Scientist: The target is a DUF302 domain-containing protein from unclassified Caballeronia.

Target sequence: MTAHFVLKDFEGKRVELETEHSLETVLDRLRDACGKSSAGEIATLAQSARDSHAFEEKVKERCVGRSGFMIFGEFDHGAWLAIYGIRRPTVRVILGNPLIAITMMKLDVTAGLFAPVELLLSQRSLGSGTTAVYVRPSSLICTTENSDLRAAAVALDAKLAKLVLELCS

Starting minibinder: MSDELVEDLFEDAEEYLEFMKELGADEELLEELEEAKKEFEENGKVTEEMKELFDKILTFFEKALDKVEEKQKEQ

The predicted pose of the binder on its target:
Amino acid sequence: MTAHFVLKDFEGKRVELETEHSLETVLDRLRDACGKSSAGEIATLAQSARDSHAFEEKVKERCVGRSGFMIFGEFDHGAWLAIYGIRRPTVRVILGNPLIAITMMKLDVTAGLFAPVELLLSQRSLGSGTTAVYVRPSSLICTTENSDLRAAAVALDAKLAKLVLELCS
Amino acid sequence: MSDELVEDLFEDAEEYLEFMKELGADEELLEELEEAKKEFEENGKVTEEMKELFDKILTFFEKALDKVEEKQKEQ
């Protein structure tokens, strides 16, 4: 058997939201609204749990913030862009929740390509305000007809939109 | 929509109510969710009416989120 590419097209829905709040303020709000974790911590909790119920209890207790999300990582692009003369603070944040991801991945494990989700926060080109950028999760995940998968992914769309609107309000 | 997904959605019902109000959801839809939440808490059973309700709610979110994006672009 020889490996070959299979191409599947889809249309992402890119969401951009602008706010007068500074990047520092938006990022502080995000950190306050979310828990914190790592792929390693999630793996350890999964390995030590007796069953899914025990795993879910530990994740809720230790990892999930009031938004329903946890932050897995922050990538400070602005820090290295400055070497190229680009003075635009820019942070890419990876956030999610395996308890949300499972509602999609039990129907299609390849949804895991887009869970956790990504949020980019960048200083606006004019002034001190912030642009928040992400791609609507359902537009990435729902590549075939599956109404239950779409329902779960749209629920994630709503949770993420609610968080981003709160950050920017 | 599966019974399990509806059960998962009910766990977040208070957050959906809050966000639906923020997005301007019609009072009838809000009341339907409040009534369905009480029924689910009392009976623990997912009905076909509850599945239809969450289909309406998710459709509402899809449409409402598109409107918010368009308003931001106009500013």
């Amino acid at each position: 058997m020889t490996a070959h590419f299979v191409l599947k097209d889809f249309e992402g829905k890119r969401v951009e939201l602008e706010t007068e709040h500074s990047l520092e303020t938006v990022l502080d709000r995000l950190r306050d609204a979310c828990g914190k974790s790592s792929a390693g911590e999630i793996a350890t909790l999964a390995q030590s749990a007796r069953d899914s119920h025990a795993f879910e209890e530990k994740v809720k207790e230790r990892c999930v913030g009031r938004s329903g999300f946890m932050i897995f990582g922050e990538f400070d692009h602005g820090a290295w862009l400055a070497i190229y003369g680009i003075r635009r603070p820019t942070v890419r944040v990876i956030l999610g929740n395996p308890l949300i991801a499972i509602t999609m991945m039990k129907l299609d494990v390849t949804a895991g390509l887009f869970a956790p989700v990504e949020l980019l926060l960048s200083q606006r080109s004019l002034g001190s305000g912030t642009t928040a950028v992400y791609v609507r999760p359902s537009s990435l995940i729902c590549t075939t007809e599956n109404s239950d998968l779409r329902a779960a992914a749209v629920a994630l769309d709503a949770k993420l939109a609610k968080l981003v609107l709160e950050l920017c309000s | 929509m599966s019974d399990e997904l509806v059960e998962d959605l009910f766990e977040d019902a208070e957050e959906y109510l809050e966000f639906m109000k923020e997005l301007g959801a019609d009072e009838e839809l809000l009341e339907e969710l409040e009534e369905a939440k009480k029924e689910f808490e009392e009976n623990g059973k997912v009905t076909e009416e509850m599945k239809e309700l969450f289909d309406k709610i998710l459709t509402f979110f899809e449409k409402a989120l598109d409107k918010v994006e368009e308003k931001q672009k106009e500013q």

Colleague: All structures and effects here come from computational predictions, and none is measured.

Scientist: In the binder's first helix, Leu9 only grazes the target's Ala155. Is p.Leu9Val a predicted improvement over the starting design?

Colleague: No, it's a predicted step backward, and the mutant has no reliable pose on the target. That faint contact hardly explains it. Valine is shorter and less suited to helices, so it may weaken the binder's own fold. Leu9 stays.

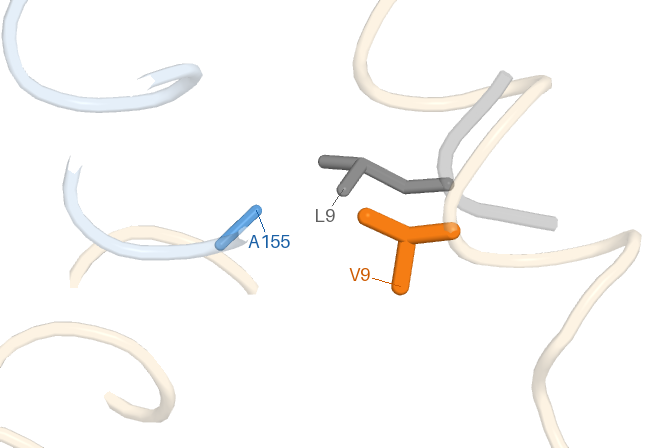
The binder's p.Leu9Val beside the target's Ala155, with the old side chain gray, the new one orange and target residues blue. Here and below, any dashes link polar atoms that lie close in one sampled model; the discussion ignores those that don't recur across predictions.

Scientist: The binder's Phe61, in its third helix, rests on the target's Ala158. Could p.Phe61His give it a tighter hold in the model?

Colleague: No, a far looser predicted hold, with no dependable placement. Alanine offers a small nonpolar surface that a phenyl ring covers well. Histidine's polar ring is probably costly to bury there, so Phe61 stays.

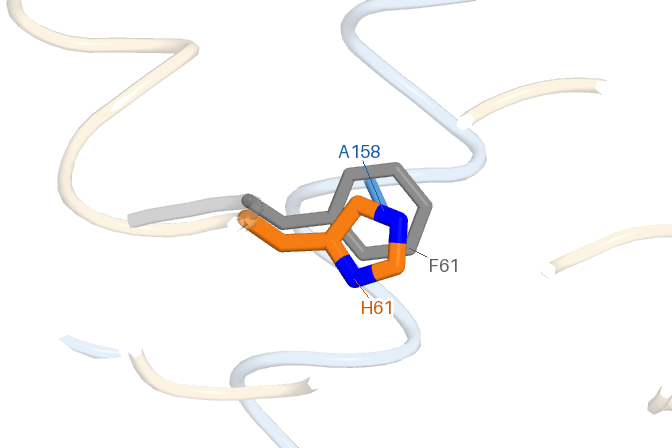
The binder's p.Phe61His near the target's Ala158.

Scientist: At the binder's N-terminus, Met1 hydrogen-bonds through its backbone to the target's Asp148. Is p.Met1Leu predicted to bind more strongly?

Colleague: Yes, it appears to. Leu1 lies against the target's Ser147 and no longer makes that bond. Elsewhere, the binder's Glu15 and Glu18 gain packing on the target's Lys162, while its Leu58 loses touch with the target's Ala155. The less flexible leucine may seat the terminus better. This mutant becomes the baseline.

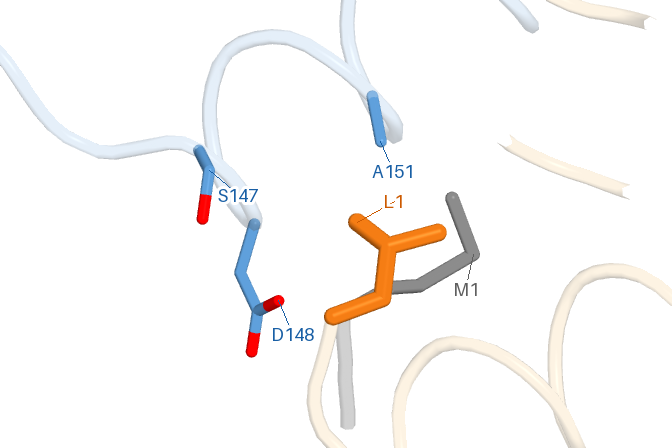
The binder's p.Met1Leu with the target's Ser147, Asp148 and Ala151.

Scientist: Leu5, in the binder's first helix, touches the target's Asp148, Ala151 and Ala152. What happens to predicted binding with p.Leu5Thr?

Colleague: It likely goes up. Thr5 gives up both alanines but stays against Asp148 and hydrogen-bonds to it. A hydroxyl probably suits that carboxylate better than a purely hydrocarbon neighbour does. Although the binder's Glu18 loses its packing on the target's Lys162, Thr5 joins Leu1 in the baseline.

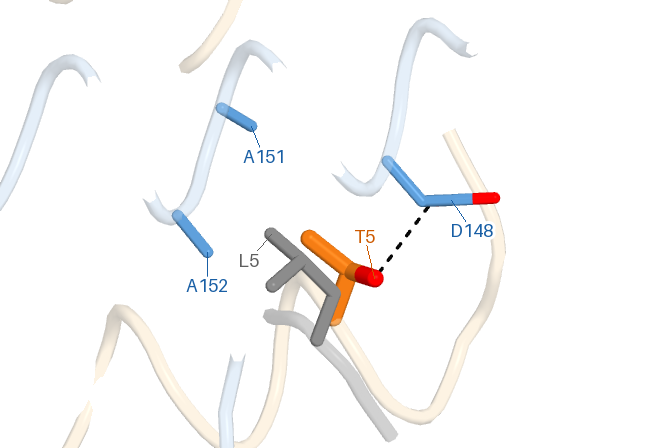
The binder's p.Leu5Thr with the target's Asp148, Ala151 and Ala152.

Scientist: Lys63, in the binder's third helix, has no persistent contact with the target. Does p.Lys63Asn raise, lower or preserve predicted binding?

Colleague: It preserves it. Asn63 doesn't engage the target either, which is presumably why losing the charge matters little. The baseline keeps Lys63.

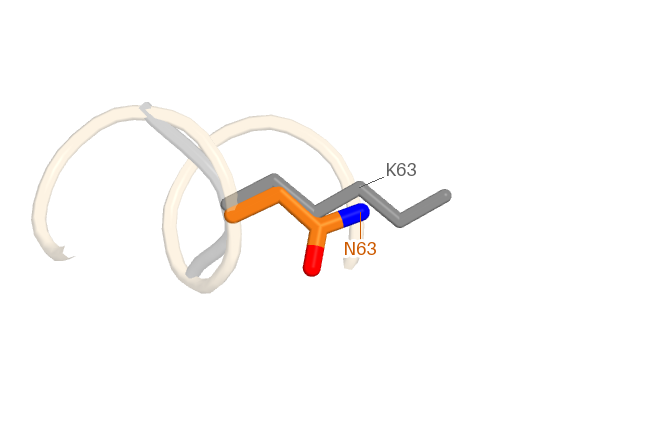
The binder's p.Lys63Asn, with no target residue close enough to draw.

Scientist: Glu4, in the binder's first helix, lies against the target's Lys106 and forms a salt bridge with it. What's the verdict on p.Glu4Tyr?

Colleague: Unfavourable, with weaker predicted binding. Tyr4 touches the target's Lys106 and Leu107, but the salt bridge is gone, and the binder's Glu69 slips off the target's Val15. The added ring contact apparently can't replace the charge pairing. Glu4 stays.

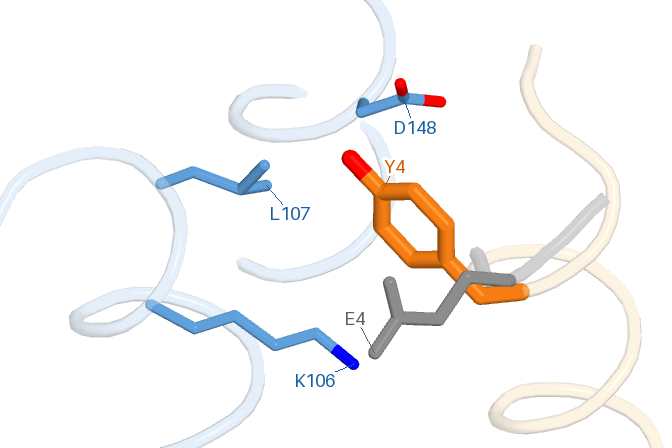
The binder's p.Glu4Tyr with the target's Lys106, Leu107 and Asp148.

Scientist: The binder's Leu1 sits on the target's Ser147. Its Glu69, in the third helix, touches the target's Val15 and pairs with Arg136. Is p.Leu1Tyr + p.Glu69Ile a predicted improvement over the baseline?

Colleague: No, it's predicted to be on par. Tyr1 reaches the target's Ala151 as well as Ser147, while Ile69 keeps Val15 but cannot form the salt bridge. The binder's Ser2 also loses a hydrogen bond to the target's Asp148. Gains and losses may cancel, or each may be small. Neither mutation is kept.

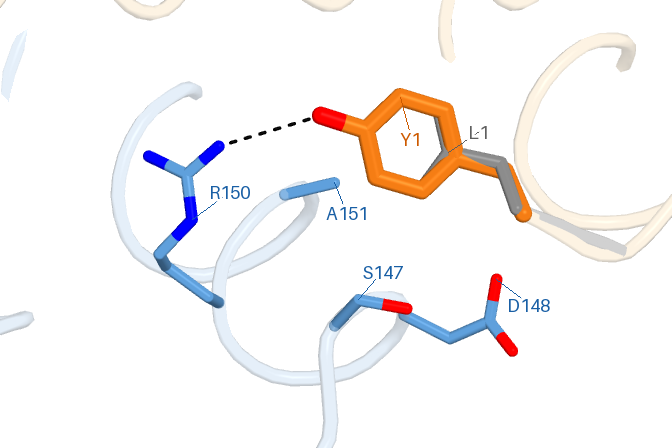
The binder's p.Leu1Tyr with the target's Ser147, Asp148, Arg150 and Ala151.

Scientist: Glu62, in the binder's third helix, forms a salt bridge with the target's Arg150 and leans on Val154. Could p.Glu62Trp tighten the modelled hold?

Colleague: No, the predicted hold is looser. Trp62 loses both contacts and merely brushes the target's Arg136, and the binder's Glu69 comes off the target's Val15. The bulky, neutral ring seems a poor fit where glutamate supplies both charge and packing. Glu62 stays.

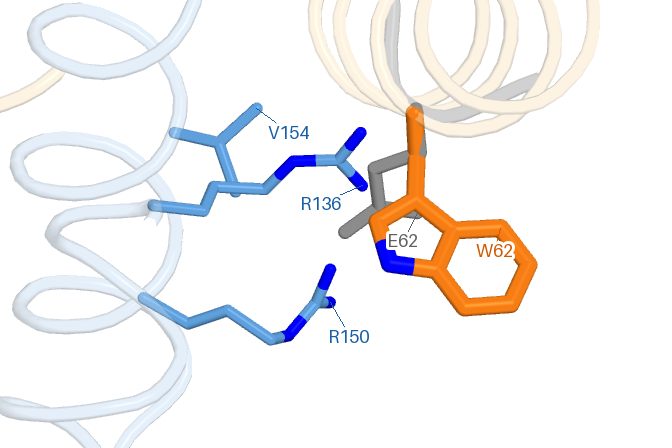
The binder's p.Glu62Trp with the target's Arg136, Arg150 and Val154.

Scientist: Take the same glutamate, with its contacts to the target's Arg150 and Val154. Is p.Glu62Asp predicted to bind more strongly?

Colleague: No, it appears to bind more weakly. Asp62 still pairs with Arg150 but, one methylene shorter, no longer rests on Val154. Both replacements lose that packing, which suggests that charge alone is not enough and glutamate's length matters. The baseline is unchanged.

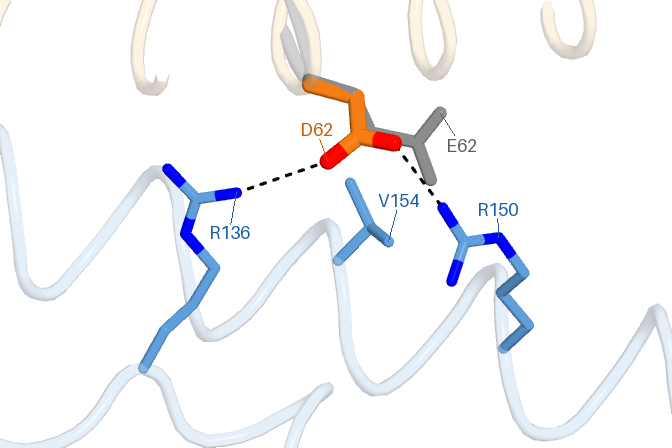
The binder's p.Glu62Asp with the target's Arg136, Arg150 and Val154.

Scientist: The binder's Thr5 touches and hydrogen-bonds to the target's Asp148. Its Leu65, in the third helix, lies on the target's Asp157 and Ala161. What happens to predicted binding with p.Thr5His + p.Leu65Trp?

Colleague: It likely drops sharply, and no trustworthy pose emerges. Histidine might disrupt the bond to Asp148, and tryptophan might crowd the target's helix. Because they change together, the blame can't be assigned to either. Both are dropped.

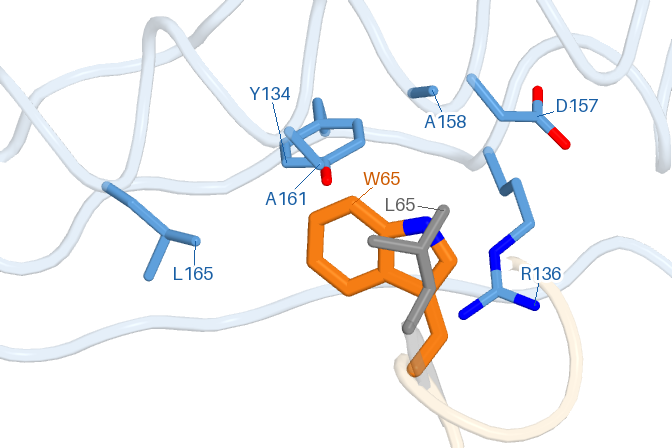
The binder's p.Leu65Trp, overlaid on the baseline's pose, with the target's Tyr134, Arg136, Asp157, Ala158, Ala161 and Leu165.

Scientist: Tyr16, in the binder's first helix, just skims the target's Ala155. Leu58, in its third, contacts the target's Ala151 and Val154. Does p.Tyr16Phe + p.Leu58Val raise, lower or preserve predicted binding?

Colleague: It raises it. Phe16 settles onto Ala155, and Val58 keeps Ala151 and Val154 while adding the target's Arg150. The binder's Leu1 also gains packing on the target's Asp148, and its Glu18 regains packing on Lys162. Shedding a hydroxyl and shortening a side chain may let the helices nestle closer to this alanine-rich surface, though neither mutation can be credited alone. Both enter the baseline.

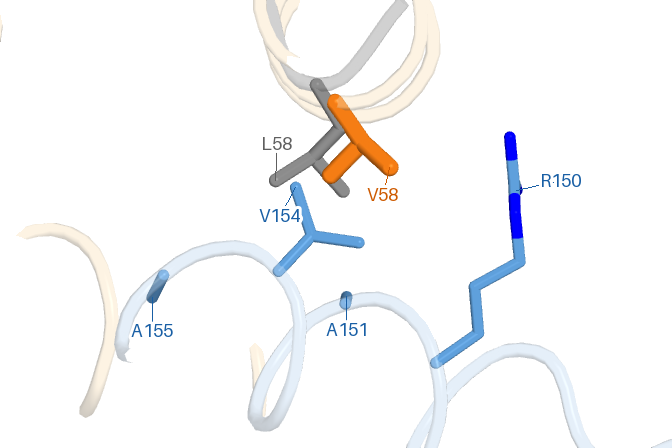
The binder's p.Leu58Val with the target's Arg150, Ala151, Val154 and Ala155.

Scientist: Lys38, in the binder's second helix, makes no lasting contact with the target. What's the verdict on p.Lys38Ala?

Colleague: Neutral, with predicted binding unchanged. Ala38 is also clear of the target, so there is probably little to gain or lose. Lys38 stays.

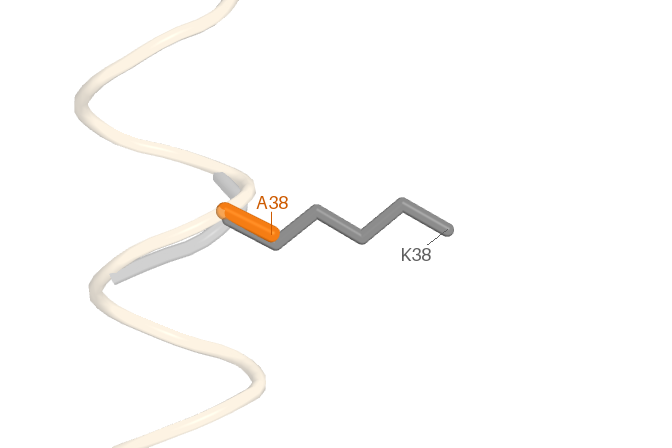
The binder's p.Lys38Ala, with no target residue near enough to show.

Scientist: Neither Lys63 nor Lys73, both in the binder's third helix, touches the target consistently. Is p.Lys63Asn + p.Lys73Ile a predicted improvement over the baseline?

Colleague: No, it's about level in the prediction. Neither replacement finds a steady partner, in line with the earlier result for Asn63 alone. Isoleucine's nonpolar surface seems of no use without something to cover. Both lysines stay.

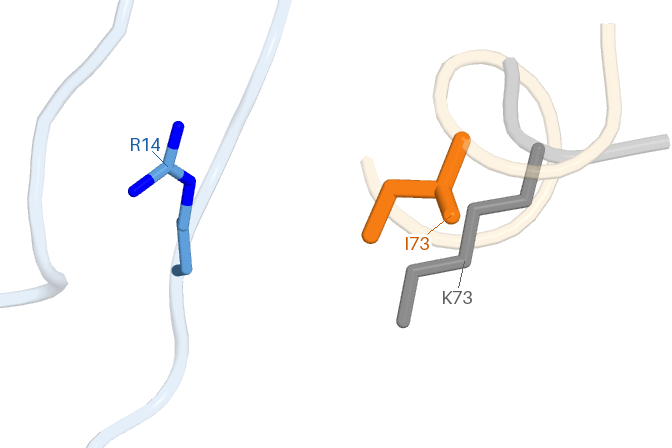
The binder's p.Lys73Ile near the target's Arg14.

Scientist: Asp8, in the binder's first helix, touches the target's Thr103 and forms a salt bridge with Lys106. Could p.Asp8Asn give a tighter hold in the model?

Colleague: No, the predicted hold stays similar. Asn8, much the same shape, keeps Thr103 but loses the salt bridge. That pairing may be dispensable because the binder's Glu4 also engages Lys106. With no gain, Asp8 stays.

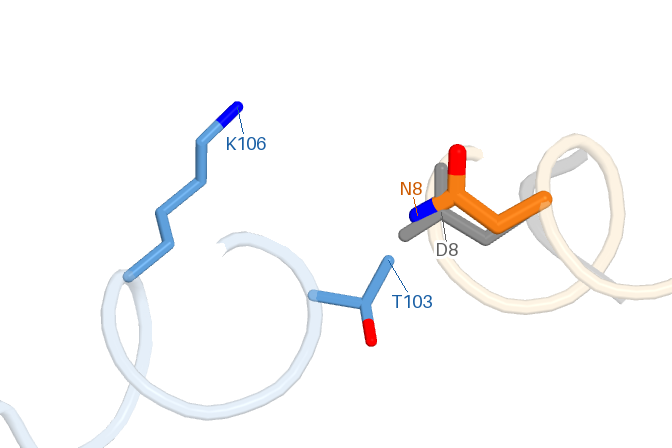
The binder's p.Asp8Asn with the target's Thr103 and Lys106.

Scientist: Phe40, in the binder's second helix, has no stable contact with the target. Is p.Phe40Tyr predicted to bind more strongly?

Colleague: No, it appears comparable. Tyr40 doesn't engage the target either, so its hydroxyl presumably adds nothing to the interface. Phe40 stays.

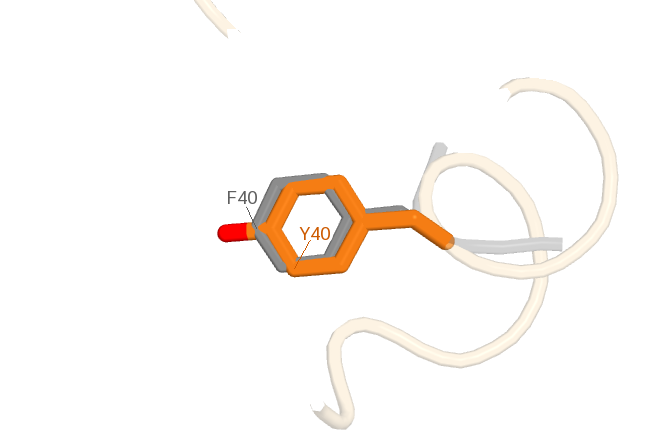
The binder's p.Phe40Tyr, with no target residue within drawing distance.

Scientist: Which design comes out best overall?

Colleague: The one carrying p.Met1Leu + p.Leu5Thr + p.Tyr16Phe + p.Leu58Val. It is predicted to bind far better than the starting design, with a confidently modelled interface.

Final sequence: LSDETVEDLFEDAEEFLEFMKELGADEELLEELEEAKKEFEENGKVTEEMKELFDKIVTFFEKALDKVEEKQKEQ

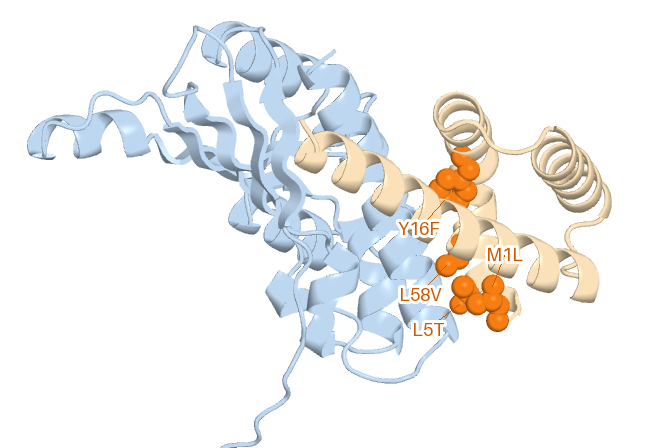
The whole final complex, with the target pale blue, the binder pale orange and the side chains that differ from the start as orange spheres.

Scientist: So what does this target want from a binder?

Colleague: The predictions favor nonpolar side chains, presented by the binder's first and third helices, along the target's helical stretch from Ala151 to Leu165. The binder's Phe16 covers Ala155, Val58 covers Ala151 and Val154, Phe61 covers Ala158, Leu65 covers Asp157 and Ala161, and Phe19 spans Ala158 to Leu165. Near the target's Ser147 and Asp148, they favor leucine at binder position 1 and small hydrogen-bond donors, Ser2 and Thr5.

Around that core, the modelled interface sets binder acids against the target's positive charges: Glu4 and Asp8 with Lys106, Asp12 and Glu15 with Lys159, Glu18 with Lys162, Glu62 with Arg150, Asp66 with Lys13 and Arg136, and Glu69 with Arg136. Glutamate is preferred at 4 and at 62, where it also reaches the target's Val154, whereas the charge at 8 looks optional.

The predictions argue against valine at binder position 9, a polar ring at 61, tyrosine at 4, a shorter or bulky residue at 62, and the combination of His5 with Trp65. The substitutions at 38, 40, 63 and 73, which make no steady contact with the target, offer no predicted gain.